The target is an anti-sigma regulatory factor, a Ser/Thr protein kinase from Hyphomicrobium. Its binding site spans helices, loops and a strand, mixing charged side chains with aromatic and aliphatic ones.

Target sequence: MKFAGQISLQPTPSDVTRLNAWLDRTFVESRIEKSLAADLKLCLNEIVANLISYGLKDRAGPFISIDINLQPGCAKATVRDNGAYFDIREWPLPKDRDLMSGEPGGFGVALIRERASRIDYAREGEFNRLDIACEG

Starting binder, an antibody Fv: VH: EVQLVESGGGLVQPGGSLRLSCAASGFTISDYGIHWVRQAPGKGLEWVARILTYYGDTRYADSVKGRFTISADTSKNTAYLQMNSLRAEDTAVYYCSRPFLPPMPKTGVWGQGTLVTVSS VL: DIQMTQSPSSLSASVGDRVTITCRASQDIYDALAWYQQKPGKAPKLLIYSASTLHSGVPSRFSGSRSGTDFTLTISSLQPEDFATYYCQQDYSQPFTFGQGTKVEIK

A model of the two together, with the target as the first chain:
């Protein structure tokens, strides 16, 4: 059983809330395995949080587009944004937090490395494309 | 102390090969991207290649694609640039770098460079 | 590829002068621009990132600004240690291209 869905977001806290409500509804409707749903939701929240805090910070006309493809044993997402080059795979693990200009926290890289089976990045014209898969 | 040290530069004939090494200390190279940037004598800087060892991902400038290969040995905490089919225009000082990442201003590290001369 | 056109190629100035170096991108790169200083025989040193943010430990006489696709590095009061070549680099999209450089010579 396959499911596909798309959502467009502004990089704002209110749209993060809207994203999470949409994800919860989508996962219920798709009947995807609960563990894969939880993993993908966590990864997407970390990705979007990084875009809000860093990748799209102060960007004029910012947007985020998320495409989801769900099937038994596999939950995939493609995140597109219109920011500058921003490949989360290049970011250090949270243990290097003192490399930040006094900002606490990490970029969720350890979480994404642990929960995702694949992460791919490409620059498509003026857009970042991040593909993420969680597999059973 | 975080350091990058290049080695392996020298004189080589056109069509020859050379392998550069970039030894890292003070951090684990698999946790970062390692880049090579070169500077021809009296010229500006040119990005050459990058490796993300953890993800198995490499990228190359068009000027070196098919001729250069970037790799890493995590047991030695060292990145490499294998340069094949060398041309006169490859003559440059080669720097390895852990590049600056905009929201993390303390990430940037450069080595001192190693000179590669491609000449008959 | 995004071309970065830097001007002037070189300039001569006296200690205490205000120095301005410009860089123009061939397309919109927003704030994705860094400025580097390179002294002879040394690796480049980051001065400014995100167009206008001063890197840690860089003297406040350095500043950066943006107007559209035009970027400016300003040294408000040139010091003897500022003799160097300056490069802009875009980090908007790979390949991360550099400007051709501006050599600043102290009279």
């Amino acid at each position: 059983m396959k499911f596909a869905g798309q959502i467009s977001l502004q990089p704002t806290p209110s749209d993060v809330t809207r994203l999470n409500a949409w994800l919860d509804r989508t996962f219920v409707e798709s009947r995807i395995e609960k563990s894969l749903a939880a993993d993908l939701k966590l990864c997407l929240n970390e990705i979007v949080a990084n875009l809000i805090s860093y990748g799209l910070k102060d960007r004029a006309g910012p947007f985020i587009s998320i495409d989801i493809n769900l099937q038994p044993g596999c939950a995939k997402a493609t995140v597109r944004d219109n920011g500058a080059y921003f490949d989360i795979r290049e970011w250090p693990l949270p243990k290097d937090r003192d490399l930040m200009s006094g900002e606490p926290g990490g970029f969720g890289v350890a979480l994404i490395r642990e929960r995702a089976s694949r992460i791919d990045y490409a620059r498509e014209g003026e857009f970042n494309r991040l593909d993420i898969a969680c597999e059973g | 102390e975080v350091q990058l040290v290049e080695s392996g530069g020298g004189l080589v004939q056109p069509g020859g090969s050379l392998r550069l090494s970039c030894a890292a200390s003070g951090f684990t190279i698999s946790d970062y991207g390692i880049h090579w940037v070169r500077q021809a004598p009296g010229k500006g800087l040119e990005w050459v290649a990058r490796i993300l060892t953890y993800y198995g991902d490499t990228r190359y400038a068009d000027s070196v694609k098919g001729r250069f290969t970037i790799s890493a040995d995590t047991s030695k905490n060292t990145a490499y640039l294998q340069m094949n089919s060398l041309r006169a225009e490859d003559t440059a000082v080669y720097y390895c770098s852990r590049p600056f990442l905009p929201p993390m201003p303390k990430t940037g590290v450069w080595g001192q460079g190693t000179l590669v001369t491609v000449s008959s | 590829d995004i071309q970065m056109t830097q001007s002037p190629s070189s300039l001569s100035a006296s200690v205490g002068d205000r120095v301005t170096i410009t860089c123009r991108a061939s397309q919109d790169i927003y704030d994705a621009l860094a400025w580097y200083q390179q002294k002879p025989g040394k690796a480049p040193k980051l001065l400014i990132y995100s167009a206008s943010t001063l890197h840690s430990g860089v003297p406040s006489r350095f500043s950066g600004s943006r107007s559209g696709t035009d970027f400016t590095l300003t040294i408000s009061s040139l010091q003897p240690e500022d003799f160097a070549t300056y490069y802009c680099q875009q980090d908007y999209s790979q390949p991360f291209t550099f400007g051709q450089g501006t050599k600043v010579e102290i009279k």

Binder residues are labelled heavy or light and numbered sequentially along each chain; all other residues are the target's. Every structure and outcome here comes from computing and comparing predictions, and none is measured.

A change is made to the binder: heavy R50K. The predicted outcome for binding is an improvement. In CDR-H2, heavy Arg50 forms salt bridges with target Asp87 and Glu90 but sits near the positive Arg89. Lysine keeps the Glu90 bridge and hydrogen-bonds to Tyr85, probably benefiting from less repulsion. This mutant becomes the working design.

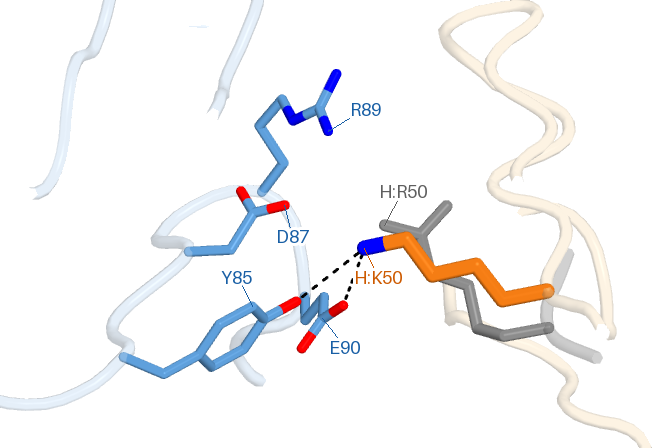
Heavy R50K, with the old side chain gray, the new one orange, and target Tyr85, Asp87, Arg89 and Glu90 blue. The close-ups each come from a single predicted structure, whose polar contacts are dashed; a bond that most other predictions lack is treated as absent in the text.

The light Q94R mutant is set against the working design, and its predicted binding is far inferior. Like glutamine, arginine at this CDR-L3 position rests against target Tyr85, and it adds a hydrogen bond there and a salt bridge to Glu90. Losses elsewhere may outweigh these gains: heavy Met104 leaves target Met100, and light Tyr92 loses its hydrogen bond to Glu126.

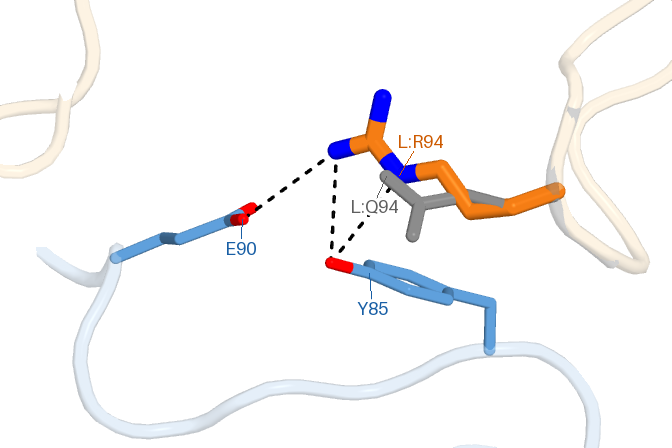
Light Q94R with target Tyr85 and Glu90.

Predicted binding after light S93N: essentially unchanged. Asparagine keeps the CDR-L3 serine's hydrogen bond to target Arg123, packs against that residue and bonds to the Gly125 backbone. The extra contacts bring no clear benefit, and serine stays.

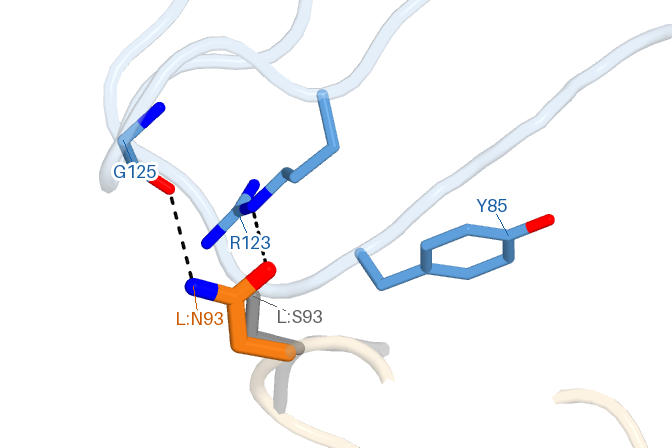
Light S93N with target Tyr85, Arg123 and Gly125.

Put simply, heavy P105Y is expected to make the binder stick less tightly. The CDR-H3 proline only grazes target Ser101, while tyrosine lies against Pro92. Heavy Asp31 loses its bonds to target Arg113, suggesting that replacing the rigid proline shifts how the binder sits.

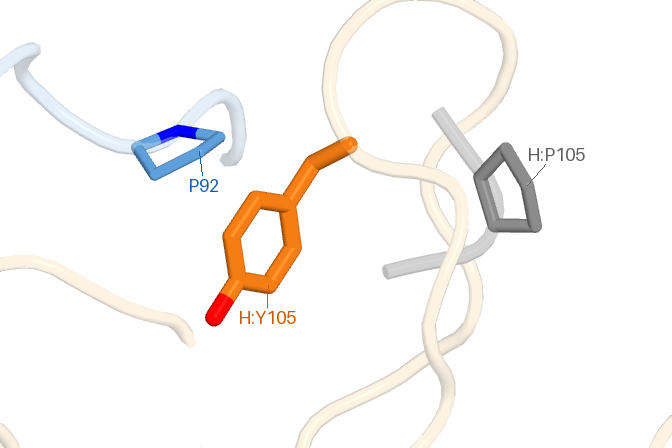
Heavy P105Y with target Pro92, the old binder overlaid on the new pose.

The heavy T28E edit is made in CDR-H1, and the computed outcome is a decline in binding. Threonine brushes target Lys95, but glutamate finds no lasting partner despite its complementary charge. Heavy Lys106 gains contact with target Ser101. These contacts do not explain the decline.

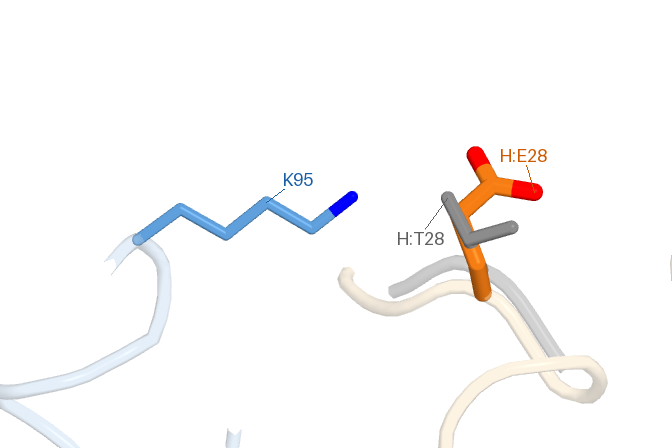
Heavy T28E with target Lys95.

Set against the working design, the heavy T53V mutant is inferior in modelled binding. Neither residue at this CDR-H2 position holds a contact with the target. Removing the hydroxyl may act indirectly, since hydrogen bonds from heavy Asp31 to target Arg113 and from heavy Tyr32 to target Leu93 disappear.

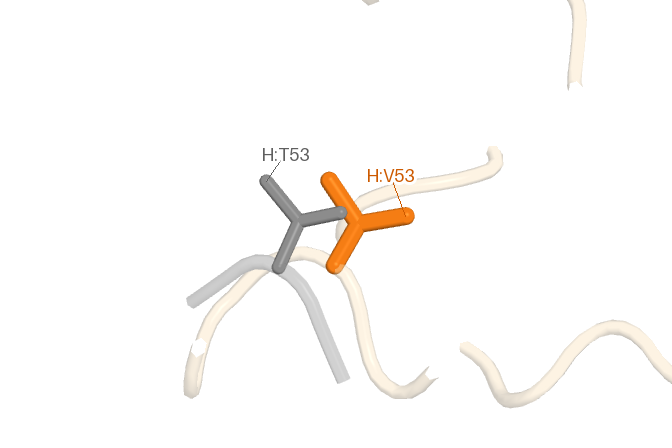
Heavy T53V, with no target residue near enough to draw.

Predicted binding after heavy P103E: reduced. The CDR-H3 proline sits against target Tyr54 and Glu103, whereas glutamate meets Tyr54, Phe86 and Trp91. A charge probably suits this aromatic patch poorly. The CDR-H1 hydrogen bonds to target Arg113 and Leu93 are also lost.

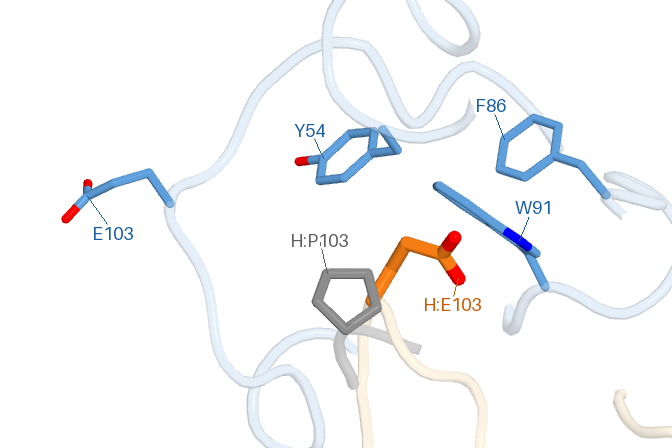
Heavy P103E with target Tyr54, Phe86, Trp91 and Glu103.

In short, light Q94L is predicted to leave the binder sticking much as before. Leucine leans on target Tyr85 just as glutamine does, so packing seems to matter more here than the amide. The working design keeps glutamine.

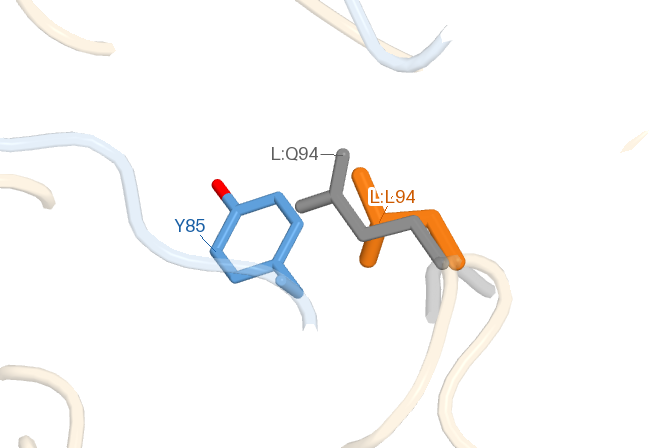
Light Q94L with target Tyr85.

The binder receives light Y92Q, and the predicted result is weaker binding. Glutamine preserves this CDR-L3 position's packing with target Ala84 and its backbone bonds to Tyr85 and Arg123. It gains a hydrogen bond to target Arg59 as light Tyr30 loses one. The likely cost is the tyrosine's packing and hydrogen bond with Glu126.

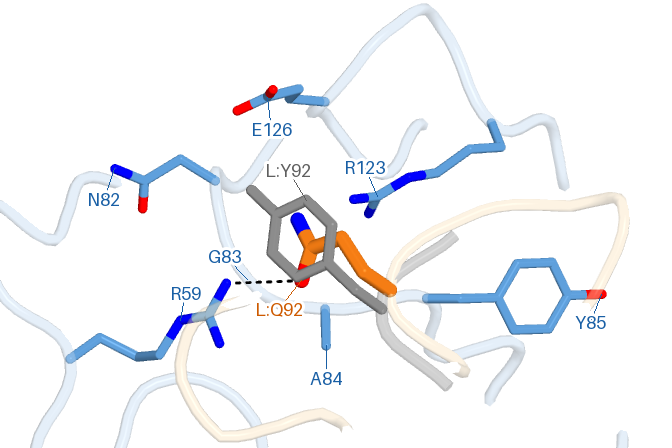
Light Y92Q with target residues including Arg59, Ala84, Tyr85, Arg123 and Glu126.

The heavy R59W mutant is compared with the working design, and its computed binding is far inferior. The CDR-H2 arginine makes only glancing contact with target Tyr121, yet with tryptophan the binder cannot be placed reliably. The bulky ring may not fit, but there are no dependable contacts to confirm this.

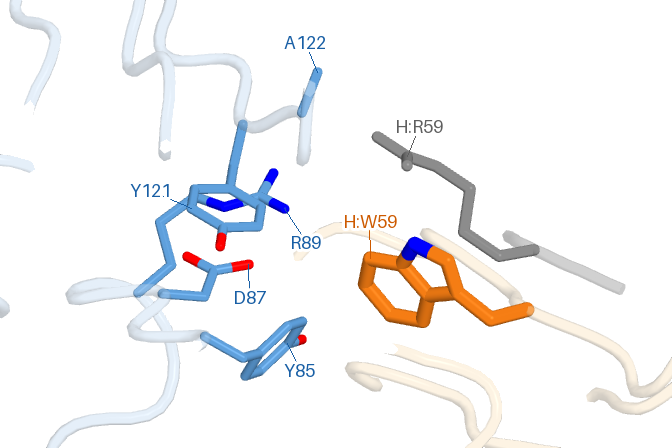
Heavy R59W with target Tyr85, Asp87, Arg89, Tyr121 and Ala122.

Modelled binding after heavy M104V: reduced. In CDR-H3, methionine stretches across target Trp91, Pro92 and Met100. Valine keeps Trp91 and picks up Phe107, but its short, branched side chain apparently cannot span the same hydrophobic patch. The CDR-H1 hydrogen bonds to Arg113 and Leu93 go too.

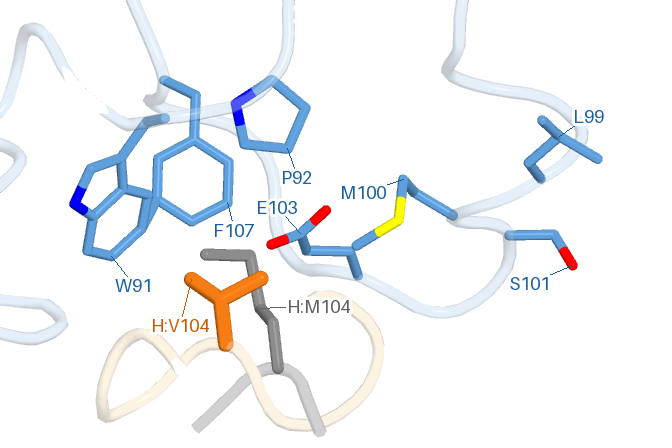
Heavy M104V with target residues including Trp91, Pro92, Met100 and Phe107.

Put simply, heavy K50D is predicted to make the binder stick far less tightly. Lysine bonds to target Tyr85 and Glu90, while aspartate leaves the binder without a trustworthy placement. Repulsion from the acidic Asp87 and Glu90 is a plausible cause.

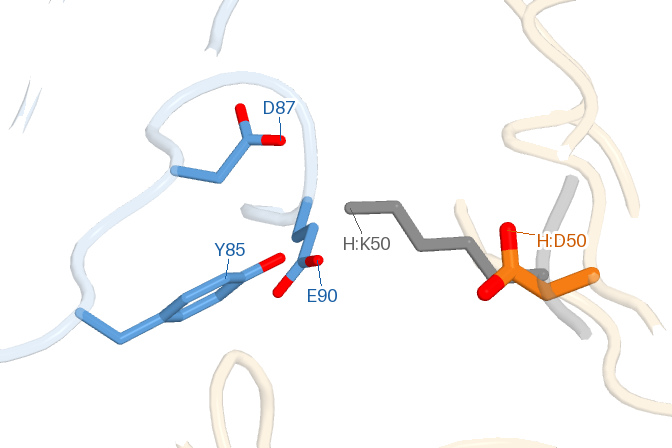
Heavy K50D with target Tyr85, Asp87 and Glu90.

A change is made in CDR-H1: heavy Y32F. The predicted outcome is no appreciable change in binding. Tyrosine contacts target Pro92 and Asp96 and hydrogen-bonds to Asp96 and the Leu93 backbone. Phenylalanine lacks those bonds but settles against Asp96 and Leu99, suggesting that the hydroxyl is dispensable. Tyrosine is retained.

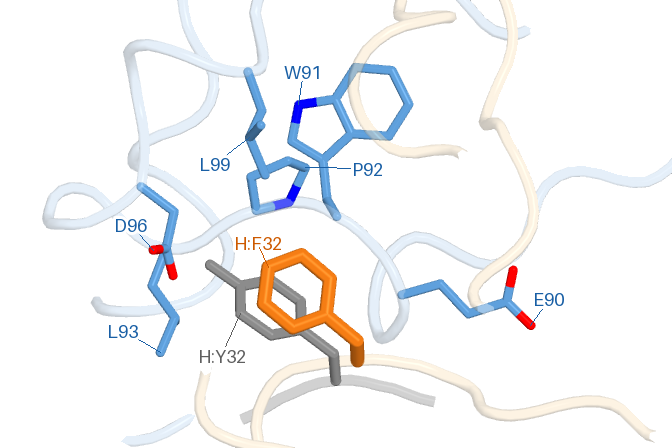
Heavy Y32F with target residues including Pro92, Leu93, Asp96 and Leu99.

Against the working design, the heavy L52D mutant shows far inferior predicted binding. The CDR-H2 leucine lies along target Arg89 and Glu90, and with aspartate no reliable complex emerges. Charged residues also offer nonpolar stems, and aspartate probably sacrifices that packing while repelling Glu90.

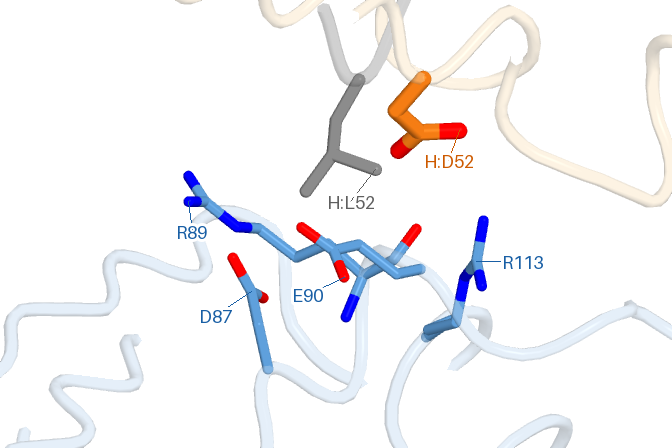
Heavy L52D with target Asp87, Arg89, Glu90 and Arg113.

Predicted binding after heavy G33A: improved. Glycine at this CDR-H1 position has no stable contact, whereas alanine's methyl group reaches target Glu90. Heavy Thr28 gains a hydrogen bond to Lys95 and heavy Met104 reaches Leu99, although heavy Leu52 and heavy Leu101 give up some packing. The methyl may fill a small gap and steady the loop. This mutant becomes the working design, with heavy R50K still in place.

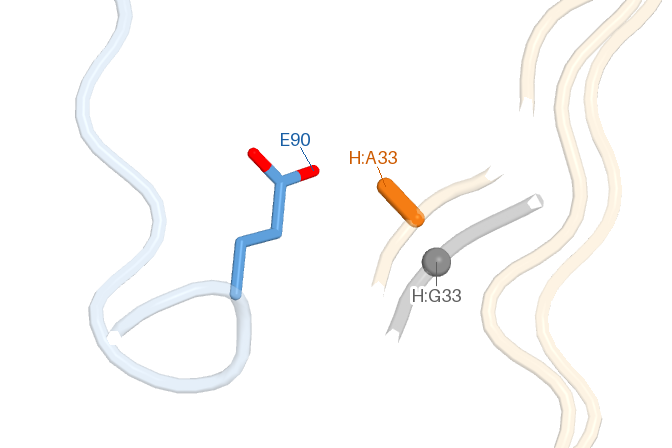
Heavy G33A with target Glu90.

In plain terms, heavy Y32A is expected to make the binder stick much less tightly. Alanine still touches target Pro92 but loses Asp96 and the bond to Leu93, and neighbouring CDR-H1 hydrogen bonds to Lys95 and Arg113 vanish. Since phenylalanine is tolerated in the earlier working design, the ring appears to be what matters.

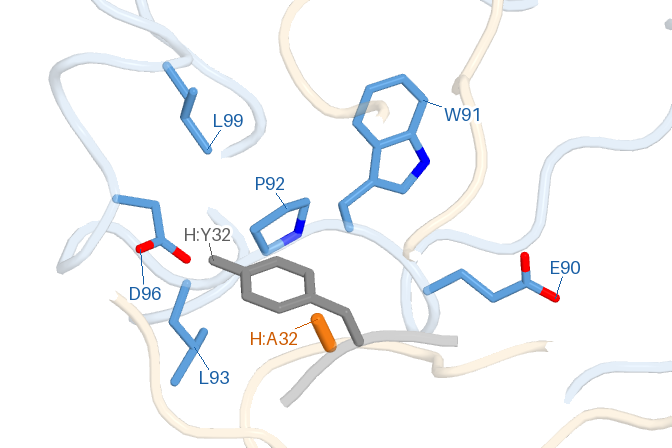
Heavy Y32A with target residues including Pro92, Leu93 and Asp96.

The light A32Y edit is made in CDR-L1, and the predicted outcome is a steep decline in binding. Alanine skims target Ala84, and tyrosine packs against it. Across the interface, however, CDR-H1 loses hydrogen bonds to Lys95, Arg113 and Leu93, so the larger residue may tilt the binder.

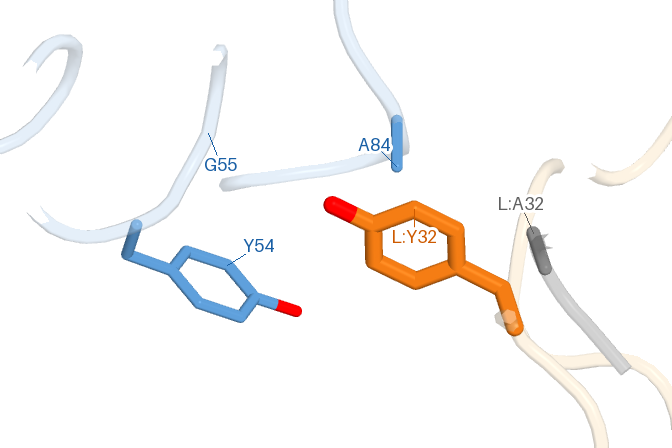
Light A32Y with target Tyr54, Gly55 and Ala84.

The best design overall carries heavy R50K and heavy G33A, has a confidently modelled interface, and is predicted to bind far better than the start: VH: EVQLVESGGGLVQPGGSLRLSCAASGFTISDYAIHWVRQAPGKGLEWVAKILTYYGDTRYADSVKGRFTISADTSKNTAYLQMNSLRAEDTAVYYCSRPFLPPMPKTGVWGQGTLVTVSS VL: DIQMTQSPSSLSASVGDRVTITCRASQDIYDALAWYQQKPGKAPKLLIYSASTLHSGVPSRFSGSRSGTDFTLTISSLQPEDFATYYCQQDYSQPFTFGQGTKVEIK

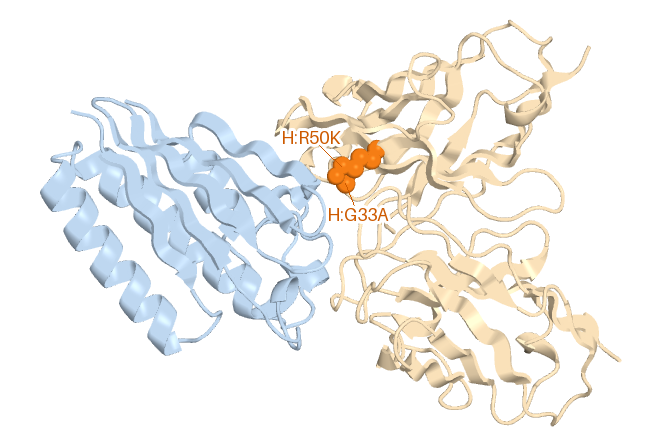
The final complex, with the target pale blue, the binder pale orange and the side chains that differ from the start as orange spheres.

The predictions favor a binder fitted closely around target Arg89 and Glu90, with lysine at heavy 50 for the salt bridge and leucine at heavy 52 and alanine at heavy 33 for packing. They also favor an aromatic ring at heavy 32, proline at heavy 103 and 105, and the long, flexible heavy Met104 across the hydrophobic patch around target Trp91. Light Tyr92 provides backbone bonds and reaches target Glu126, while either glutamine or leucine at light 94 serves against target Tyr85.

The predictions disfavor acidic residues at heavy 28, 50, 52 and 103, arginine at light 94, and large rings at heavy 59, heavy 105 and light 32. Even heavy Thr53, with no lasting target contact, is preferred over valine. A new local contact often comes with losses elsewhere, so each edit is best judged across the whole interface.